The target is small ribosomal subunit protein uS8 from Candidatus Jorgensenbacteria, or possibly one domain of it.

Target sequence: MYLNFLTKIKNARAAGRKTLRTGYGRMELAIAEELCQAGFLDKIELKGKPLKKELEIFLKGKRQIRGFKFFSKPSVKNYCGYRKLPSIKSGYGLLILSTSKGIKNGEMAKKEKVGGQLLFGVW

Starting nanobody, numbered sequentially along the chain: DVQLVESGGGLVHPGGSLRLSCAASGRTSSLRYMGWFRQAPGKDREFVAAISSNGYLLYYADSVQGRFTISRDNDKNSVYLQMNSLKPEDTAVYYCAAFRGIDPDEEYITDAYWGRGTQVTVSS

Predicted complex (target, then binder):
Amino acid sequence: MYLNFLTKIKNARAAGRKTLRTGYGRMELAIAEELCQAGFLDKIELKGKPLKKELEIFLKGKRQIRGFKFFSKPSVKNYCGYRKLPSIKSGYGLLILSTSKGIKNGEMAKKEKVGGQLLFGVW
Amino acid sequence: DVQLVESGGGLVHPGGSLRLSCAASGRTSSLRYMGWFRQAPGKDREFVAAISSNGYLLYYADSVQGRFTISRDNDKNSVYLQMNSLKPEDTAVYYCAAFRGIDPDEEYITDAYWGRGTQVTVSS
């Protein structure tokens, strides 16, 4: 579940760790790539055997992670059209959502004119 | 089409280092990965390392993990393989590749373009 993944990242950075090793998931990888693109994470190494793949995430990106805002939980889902996508910290932060075209950041979702399920914001 | 030109091979003593370079030209926009394979005499070509086009996702074969580092410079459309702590078993022709997909086992790729290769020899 991606909420557990984000919690692991938050805790590992708060503890000053350089890397986090966690189970592989397509959604988790897609989220991690977006965080790397935005400068919050450095890079990702895919490791392990076919039946037990893992991600090694290098946590020290160029940007500090100052906070998260979670929009959706397993029992509560927030859907939003592309015209109404929220801004995170007045544009300073990053919005991540799940769309029919995969995991997208808010700017790319607006450009592609796709809405989706709001997942989280980070700054 | 895509052309790949390798450089940086040579002869080195065990424990030494080499840095391989691969310059890509042509239409690489649909190719998510670039990387390195190698082939020793009498053996099958084997995966060494790959890096995604955005630079954030890296793969290494177990045999080179911790000794080799892949990197890229998107401005120059180039990838590099820093090879440290070289061993005689690293002796091979090293091929640069650009490709669309990679199996998680790193031994199977799709839609690949290949360079001509550069020789790396590690011996006393």

All structures here, and all verdicts on whether a replacement helps, harms or leaves binding alone, come from computation rather than measurement.

What happens when the nanobody's leucine 58 changes to isoleucine? The candidate is a poorer predicted binder than the starting design. Leu58, in CDR2, rests against the target's Lys43 and forms backbone-to-backbone hydrogen bonds with Ile44 and Leu46, along a target strand. Isoleucine is equally hydrophobic but branches closer to the backbone, which may suit this spot less. The candidate has no reliable pose in which to check.

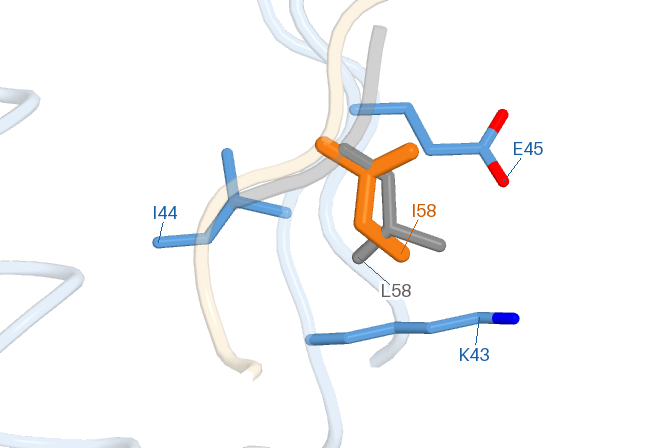
Leucine 58 to isoleucine beside target Lys43, Ile44 and Glu45, with the old side chain gray, the new one orange and target residues blue. Dashes in these pictures mark polar contacts in a single prediction; the description keeps to bonds found in a majority of the models.

What about arginine 32 to tyrosine, leucine 57 to glutamine and proline 104 to arginine together? The result is a far poorer predicted binder. In the starting design, Arg32 of CDR1 forms a salt bridge with target Glu33, Leu57 of CDR2 contacts target Leu29 and Ile44, and Pro104 of CDR3 meets target Lys53. Removing a charge pair, making a hydrophobic contact polar and putting a positive charge near lysine could each hurt, but no dependable pose emerges.

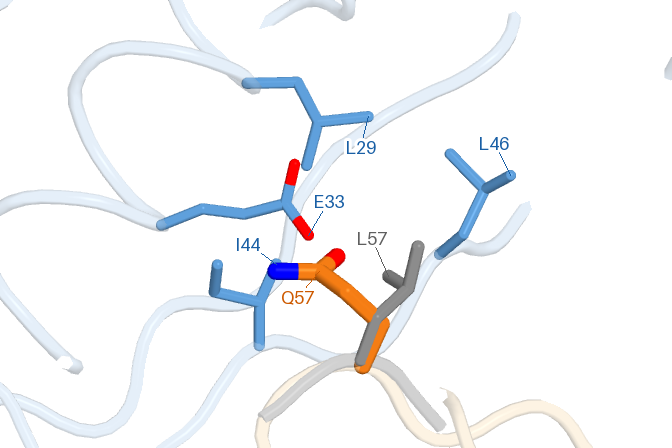
Leucine 57 to glutamine, overlaid on the earlier pose, with target Leu29, Glu33, Ile44 and Leu46.

How does proline 104 to valine fare alone? It gives a better predicted binder and becomes the incumbent. Where proline touched the target's Lys53, valine lies against its Tyr24 and Leu46. This hydrophobic packing seems to outweigh the loss of nanobody Leu58's contact with target Lys43 and framework Tyr60's with target Glu45.

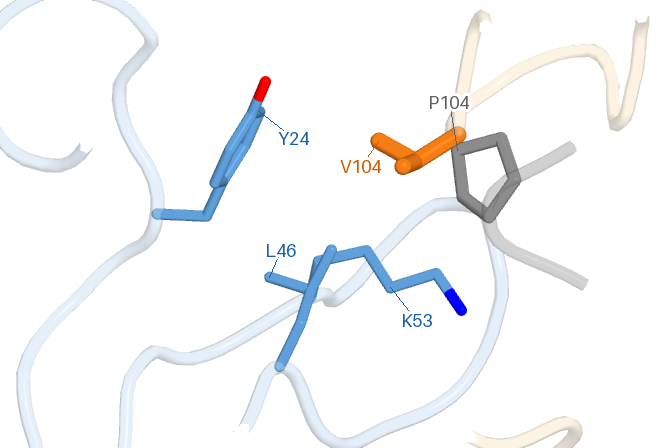
Proline 104 to valine near target Tyr24, Leu46 and Lys53.

With Val104 in place, what does tyrosine 56 to glutamine do? This candidate is a better predicted binder and takes over. Tyr56, in CDR2, lay against the target's helical Cys36 and Gln37. Glutamine keeps the Cys36 contact and a backbone bond to target Ile44, and adds hydrogen bonds to the backbone of target Cys36 and Asp42, a plausible source of the gain. Elsewhere, nanobody Val104 reaches target Lys53 and nanobody Asp105 bonds to target Tyr24, while Leu57 leaves target Leu29.

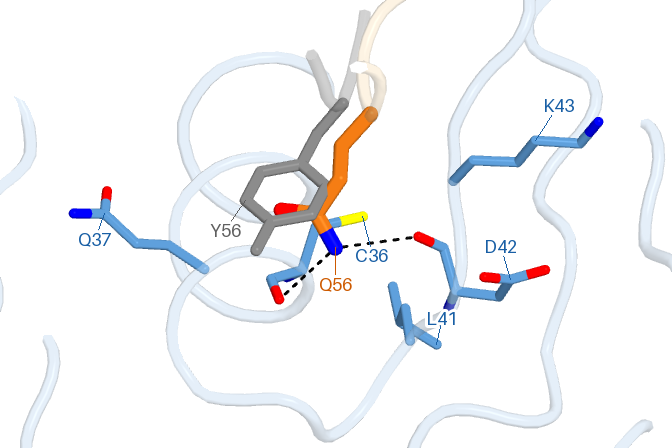
Tyrosine 56 to glutamine among target Cys36, Gln37, Asp42 and Lys43.

Suppose glutamine 56 goes to histidine, valine 104 to proline and threonine 110 to valine? That makes a far poorer predicted binder, with no trustworthy pose. Thr110, in CDR3, had no stable contact, whereas the other replacements remove the side chains behind both earlier gains. Those two are the likelier causes, though neither is isolated here.

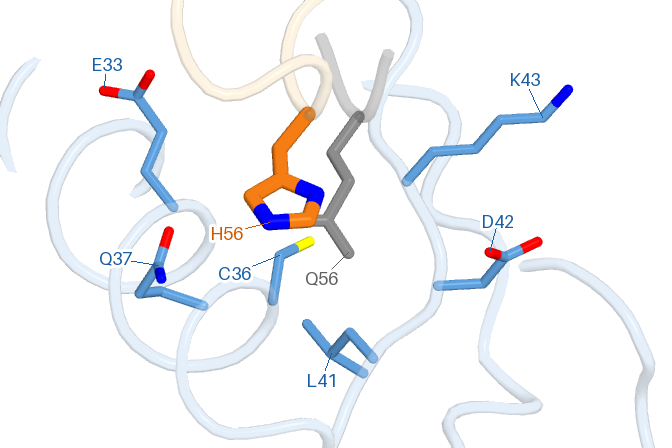
Glutamine 56 to histidine near target Cys36, Gln37 and Asp42.

Where does glutamate 107 to serine lead? It leads to a poorer predicted binder. In the incumbent, this CDR3 glutamate forms a salt bridge with Lys53 in a target loop. Short, neutral serine makes no lasting contact, so the charge pair appears to matter, even though nanobody Leu57 regains target Leu29.

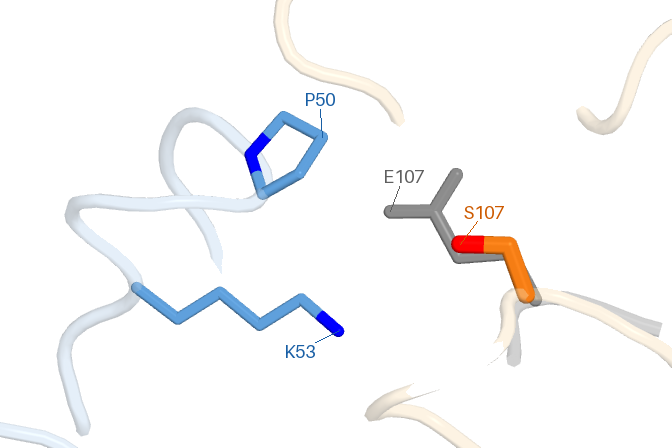
Glutamate 107 to serine near target Pro50 and Lys53.

How does leucine 58 to isoleucine behave in the present incumbent? Once more the candidate is a poorer predicted binder. Isoleucine keeps leucine's backbone bonds to target Ile44 and Leu46 and its packing against target Glu45. Only the contact between nanobody Val104 and target Lys53 disappears, so the local contacts do not explain the decline.

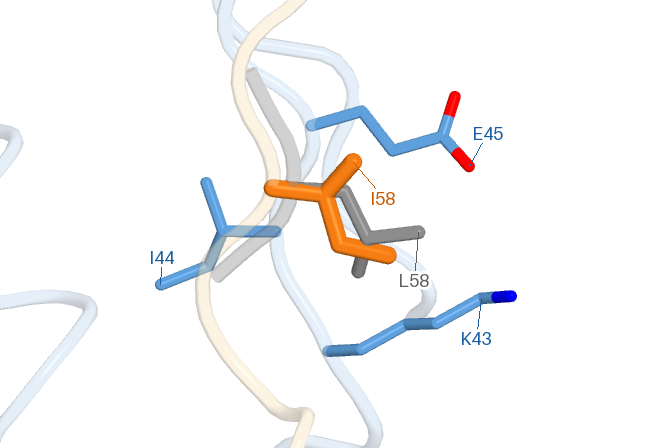
Leucine 58 to isoleucine alongside target Lys43, Ile44 and Glu45.

What comes of glutamine 56 to tyrosine, leucine 58 to tyrosine and glutamate 107 to valine? A far poorer predicted binder results. Tyr56 gives up glutamine's side-chain hydrogen bonds, and Val107 loses the salt bridge to target Lys53, although Tyr58 adds contact with target Lys43. The pose also moves, costing framework Tyr60 its backbone bond to target Leu46 and framework Asp62 its contacts with target Gly48 and Lys49. The blame cannot be assigned to one replacement.

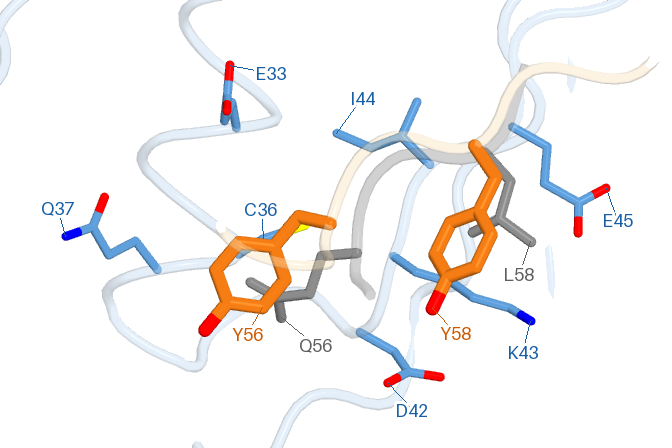
Glutamine 56 to tyrosine and leucine 58 to tyrosine, facing target Cys36, Gln37, Lys43, Ile44 and Glu45.

And if glycine 55 goes to arginine, glutamine 56 to valine and glutamate 106 to threonine? The candidate is a far better predicted binder and becomes the incumbent. Positions 55 and 106 make no persistent contact before or after. Val56 keeps the packing on target Cys36 and the backbone bond to target Ile44, so glutamine's extra hydrogen bonds are evidently dispensable here.

Nearby, nanobody Asn54 gains a hydrogen bond to target Glu33, and Leu57 settles against that same residue. Nanobody Asp105 trades its bonds to target Tyr24 and Arg26 for contact with Leu51. A compact residue at 56 may let CDR2 sit closer to the helix, but the credit belongs to the three replacements as a set.

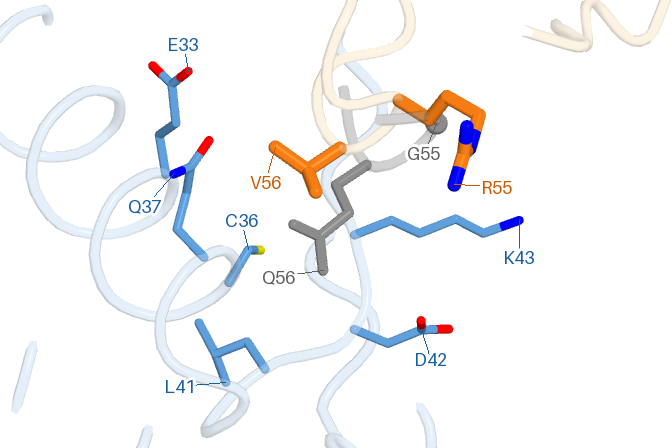
Glutamine 56 to valine and glycine 55 to arginine near target Glu33, Cys36, Gln37 and Asp42.

What is the effect of leucine 58 to glutamine? It yields a poorer predicted binder. The backbone bonds survive, but packing against target Lys43 and Glu45 goes, and nanobody Asn54 and Leu57 both let go of target Glu33. Leucine probably covers the hydrocarbon stems of Lys43 and Glu45 well. Since isoleucine also falls short, shape seems to count along with hydrophobicity.

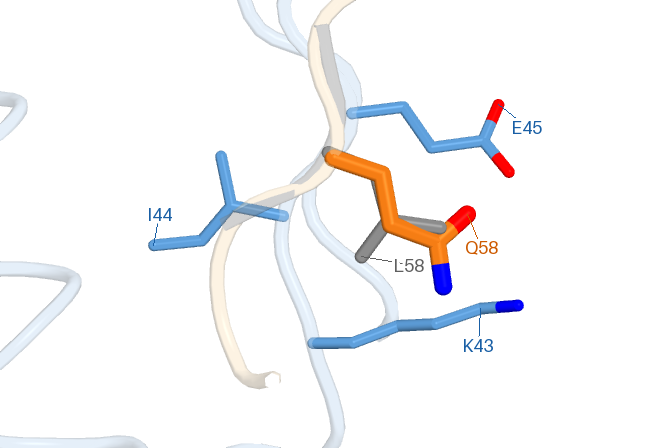
Leucine 58 to glutamine next to target Lys43, Ile44 and Glu45.

How do valine 56 to phenylalanine, leucine 58 to lysine and valine 104 to tyrosine work together? They produce a far poorer predicted binder, despite several new contacts. Phe56 adds target Gln37, Tyr104 adds target Leu29 and a backbone hydrogen bond with Lys53, and nanobody Tyr59 also engages that lysine. However, Lys58 loses leucine's packing, Asn54 and Leu57 lose target Glu33, and Tyr60 loses target Glu45. These losses may outweigh the additions, with no single culprit established.

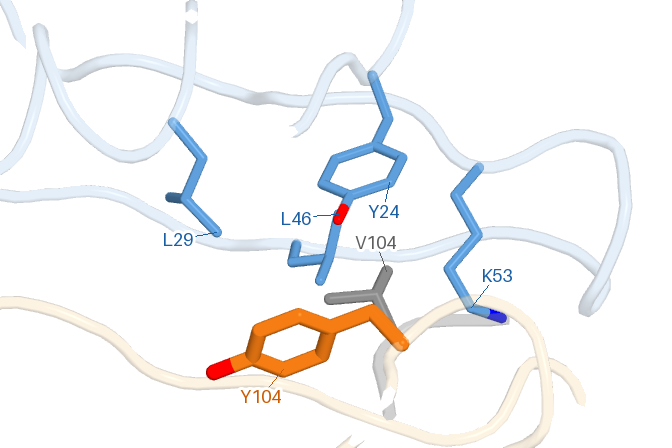
Valine 104 to tyrosine among target Tyr24, Leu29, Leu46 and Lys53.

What follows from leucine 57 to glutamate? This lone replacement gives a far poorer predicted binder, whose placement is uncertain. Leu57 rests on target Glu33 and Ile44, so glutamate would put a negative charge beside both an acid and a hydrophobic side chain. The earlier glutamine at 57, though tested with other changes, also fits a need for something nonpolar.

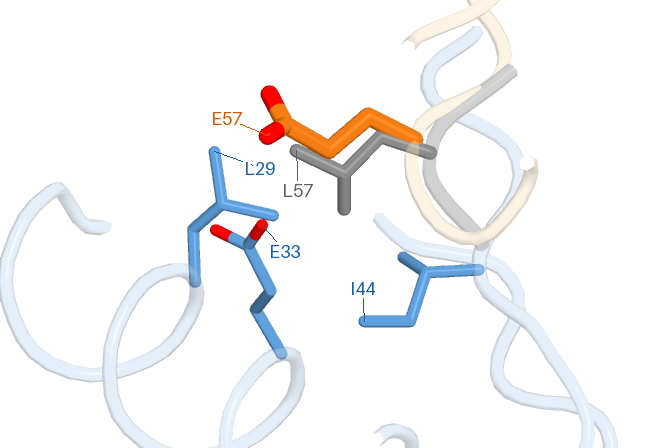
Leucine 57 to glutamate, superimposed on the earlier pose, with target Leu29, Glu33 and Ile44.

What about serine 53 to arginine, tyrosine 108 to arginine and isoleucine 109 to proline? The candidate is a comparable predicted binder, and the incumbent stays. None of these positions holds a steady target contact in either design, which may explain the tolerance. Nanobody Leu57 regains target Leu29, while Asn54 and Leu57 lose target Glu33 and Leu58 loses target Lys43. Those contacts can therefore lapse without a clear penalty.

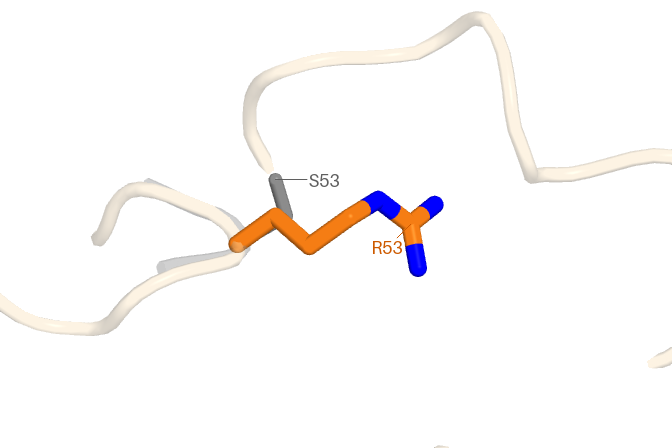
Serine 53 to arginine, with no target residue near enough to be shown.

How does aspartate 105 to glycine compare? It is an essentially equivalent predicted binder, so the incumbent remains. Asp105 leans on target Leu51, whereas glycine only grazes target Pro50. An acid against a leucine presumably contributes little.

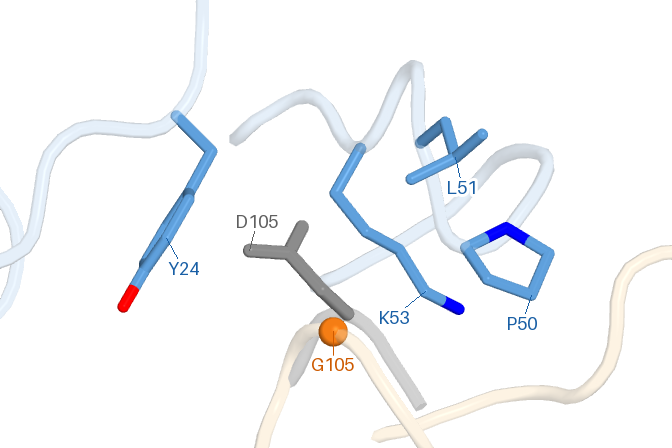
Aspartate 105 to glycine near target Tyr24, Pro50, Leu51 and Lys53.

What does arginine 32 to serine bring? The outcome is a poorer predicted binder. Serine cannot replace arginine's salt bridge to target Glu33 and makes no regular contact. Nanobody Asn54 and Leu57 lose Glu33 too, but since that was tolerated in another candidate, the missing charge pair is the likelier cause.

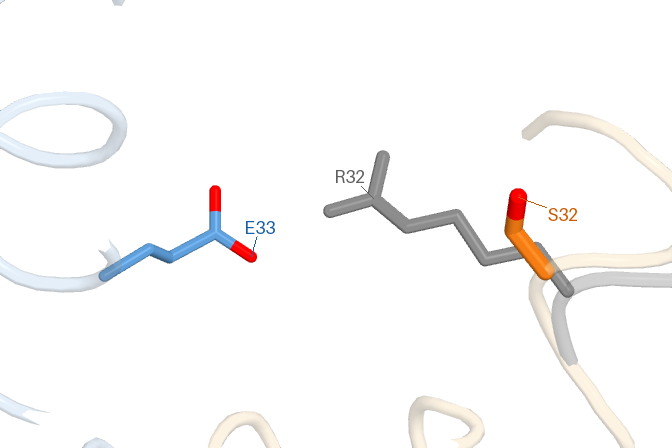
Arginine 32 to serine opposite target Glu33.

The best design overall carries glycine 55 to arginine, tyrosine 56 to valine, proline 104 to valine and glutamate 106 to threonine. It is a far better predicted binder than the start, with a confidently modelled interface.

Its sequence: DVQLVESGGGLVHPGGSLRLSCAASGRTSSLRYMGWFRQAPGKDREFVAAISSNRVLLYYADSVQGRFTISRDNDKNSVYLQMNSLKPEDTAVYYCAAFRGIDVDTEYITDAYWGRGTQVTVSS

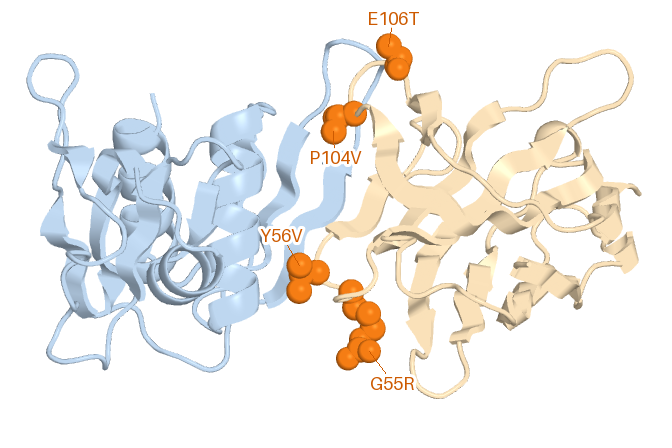
The final complex, with the target pale blue, the nanobody pale orange and the side chains that differ from the start as orange spheres.

The predictions favor a nanobody whose backbone at 56, 58 and 60 pairs with the target strand at Ile44 and Leu46. Along this stretch they favor compact valine at 56 against target Cys36, with glutamine also preferred to tyrosine, then leucine at 57 against target Ile44 and leucine at 58 over target Lys43 and Glu45. In CDR3, valine at 104 suits the patch formed by target Tyr24, Leu46 and Lys53. Two charge pairs support the interface: nanobody Arg32 with target Glu33, and nanobody Glu107 with target Lys53.

The predictions argue against breaking either salt bridge, placing an acid at 57 or replacing Leu58, even with isoleucine. Rings at 56 also look unfavorable, though much of that evidence comes from combined replacements. Nanobody positions 53, 105, 108 and 109 appear to leave more freedom.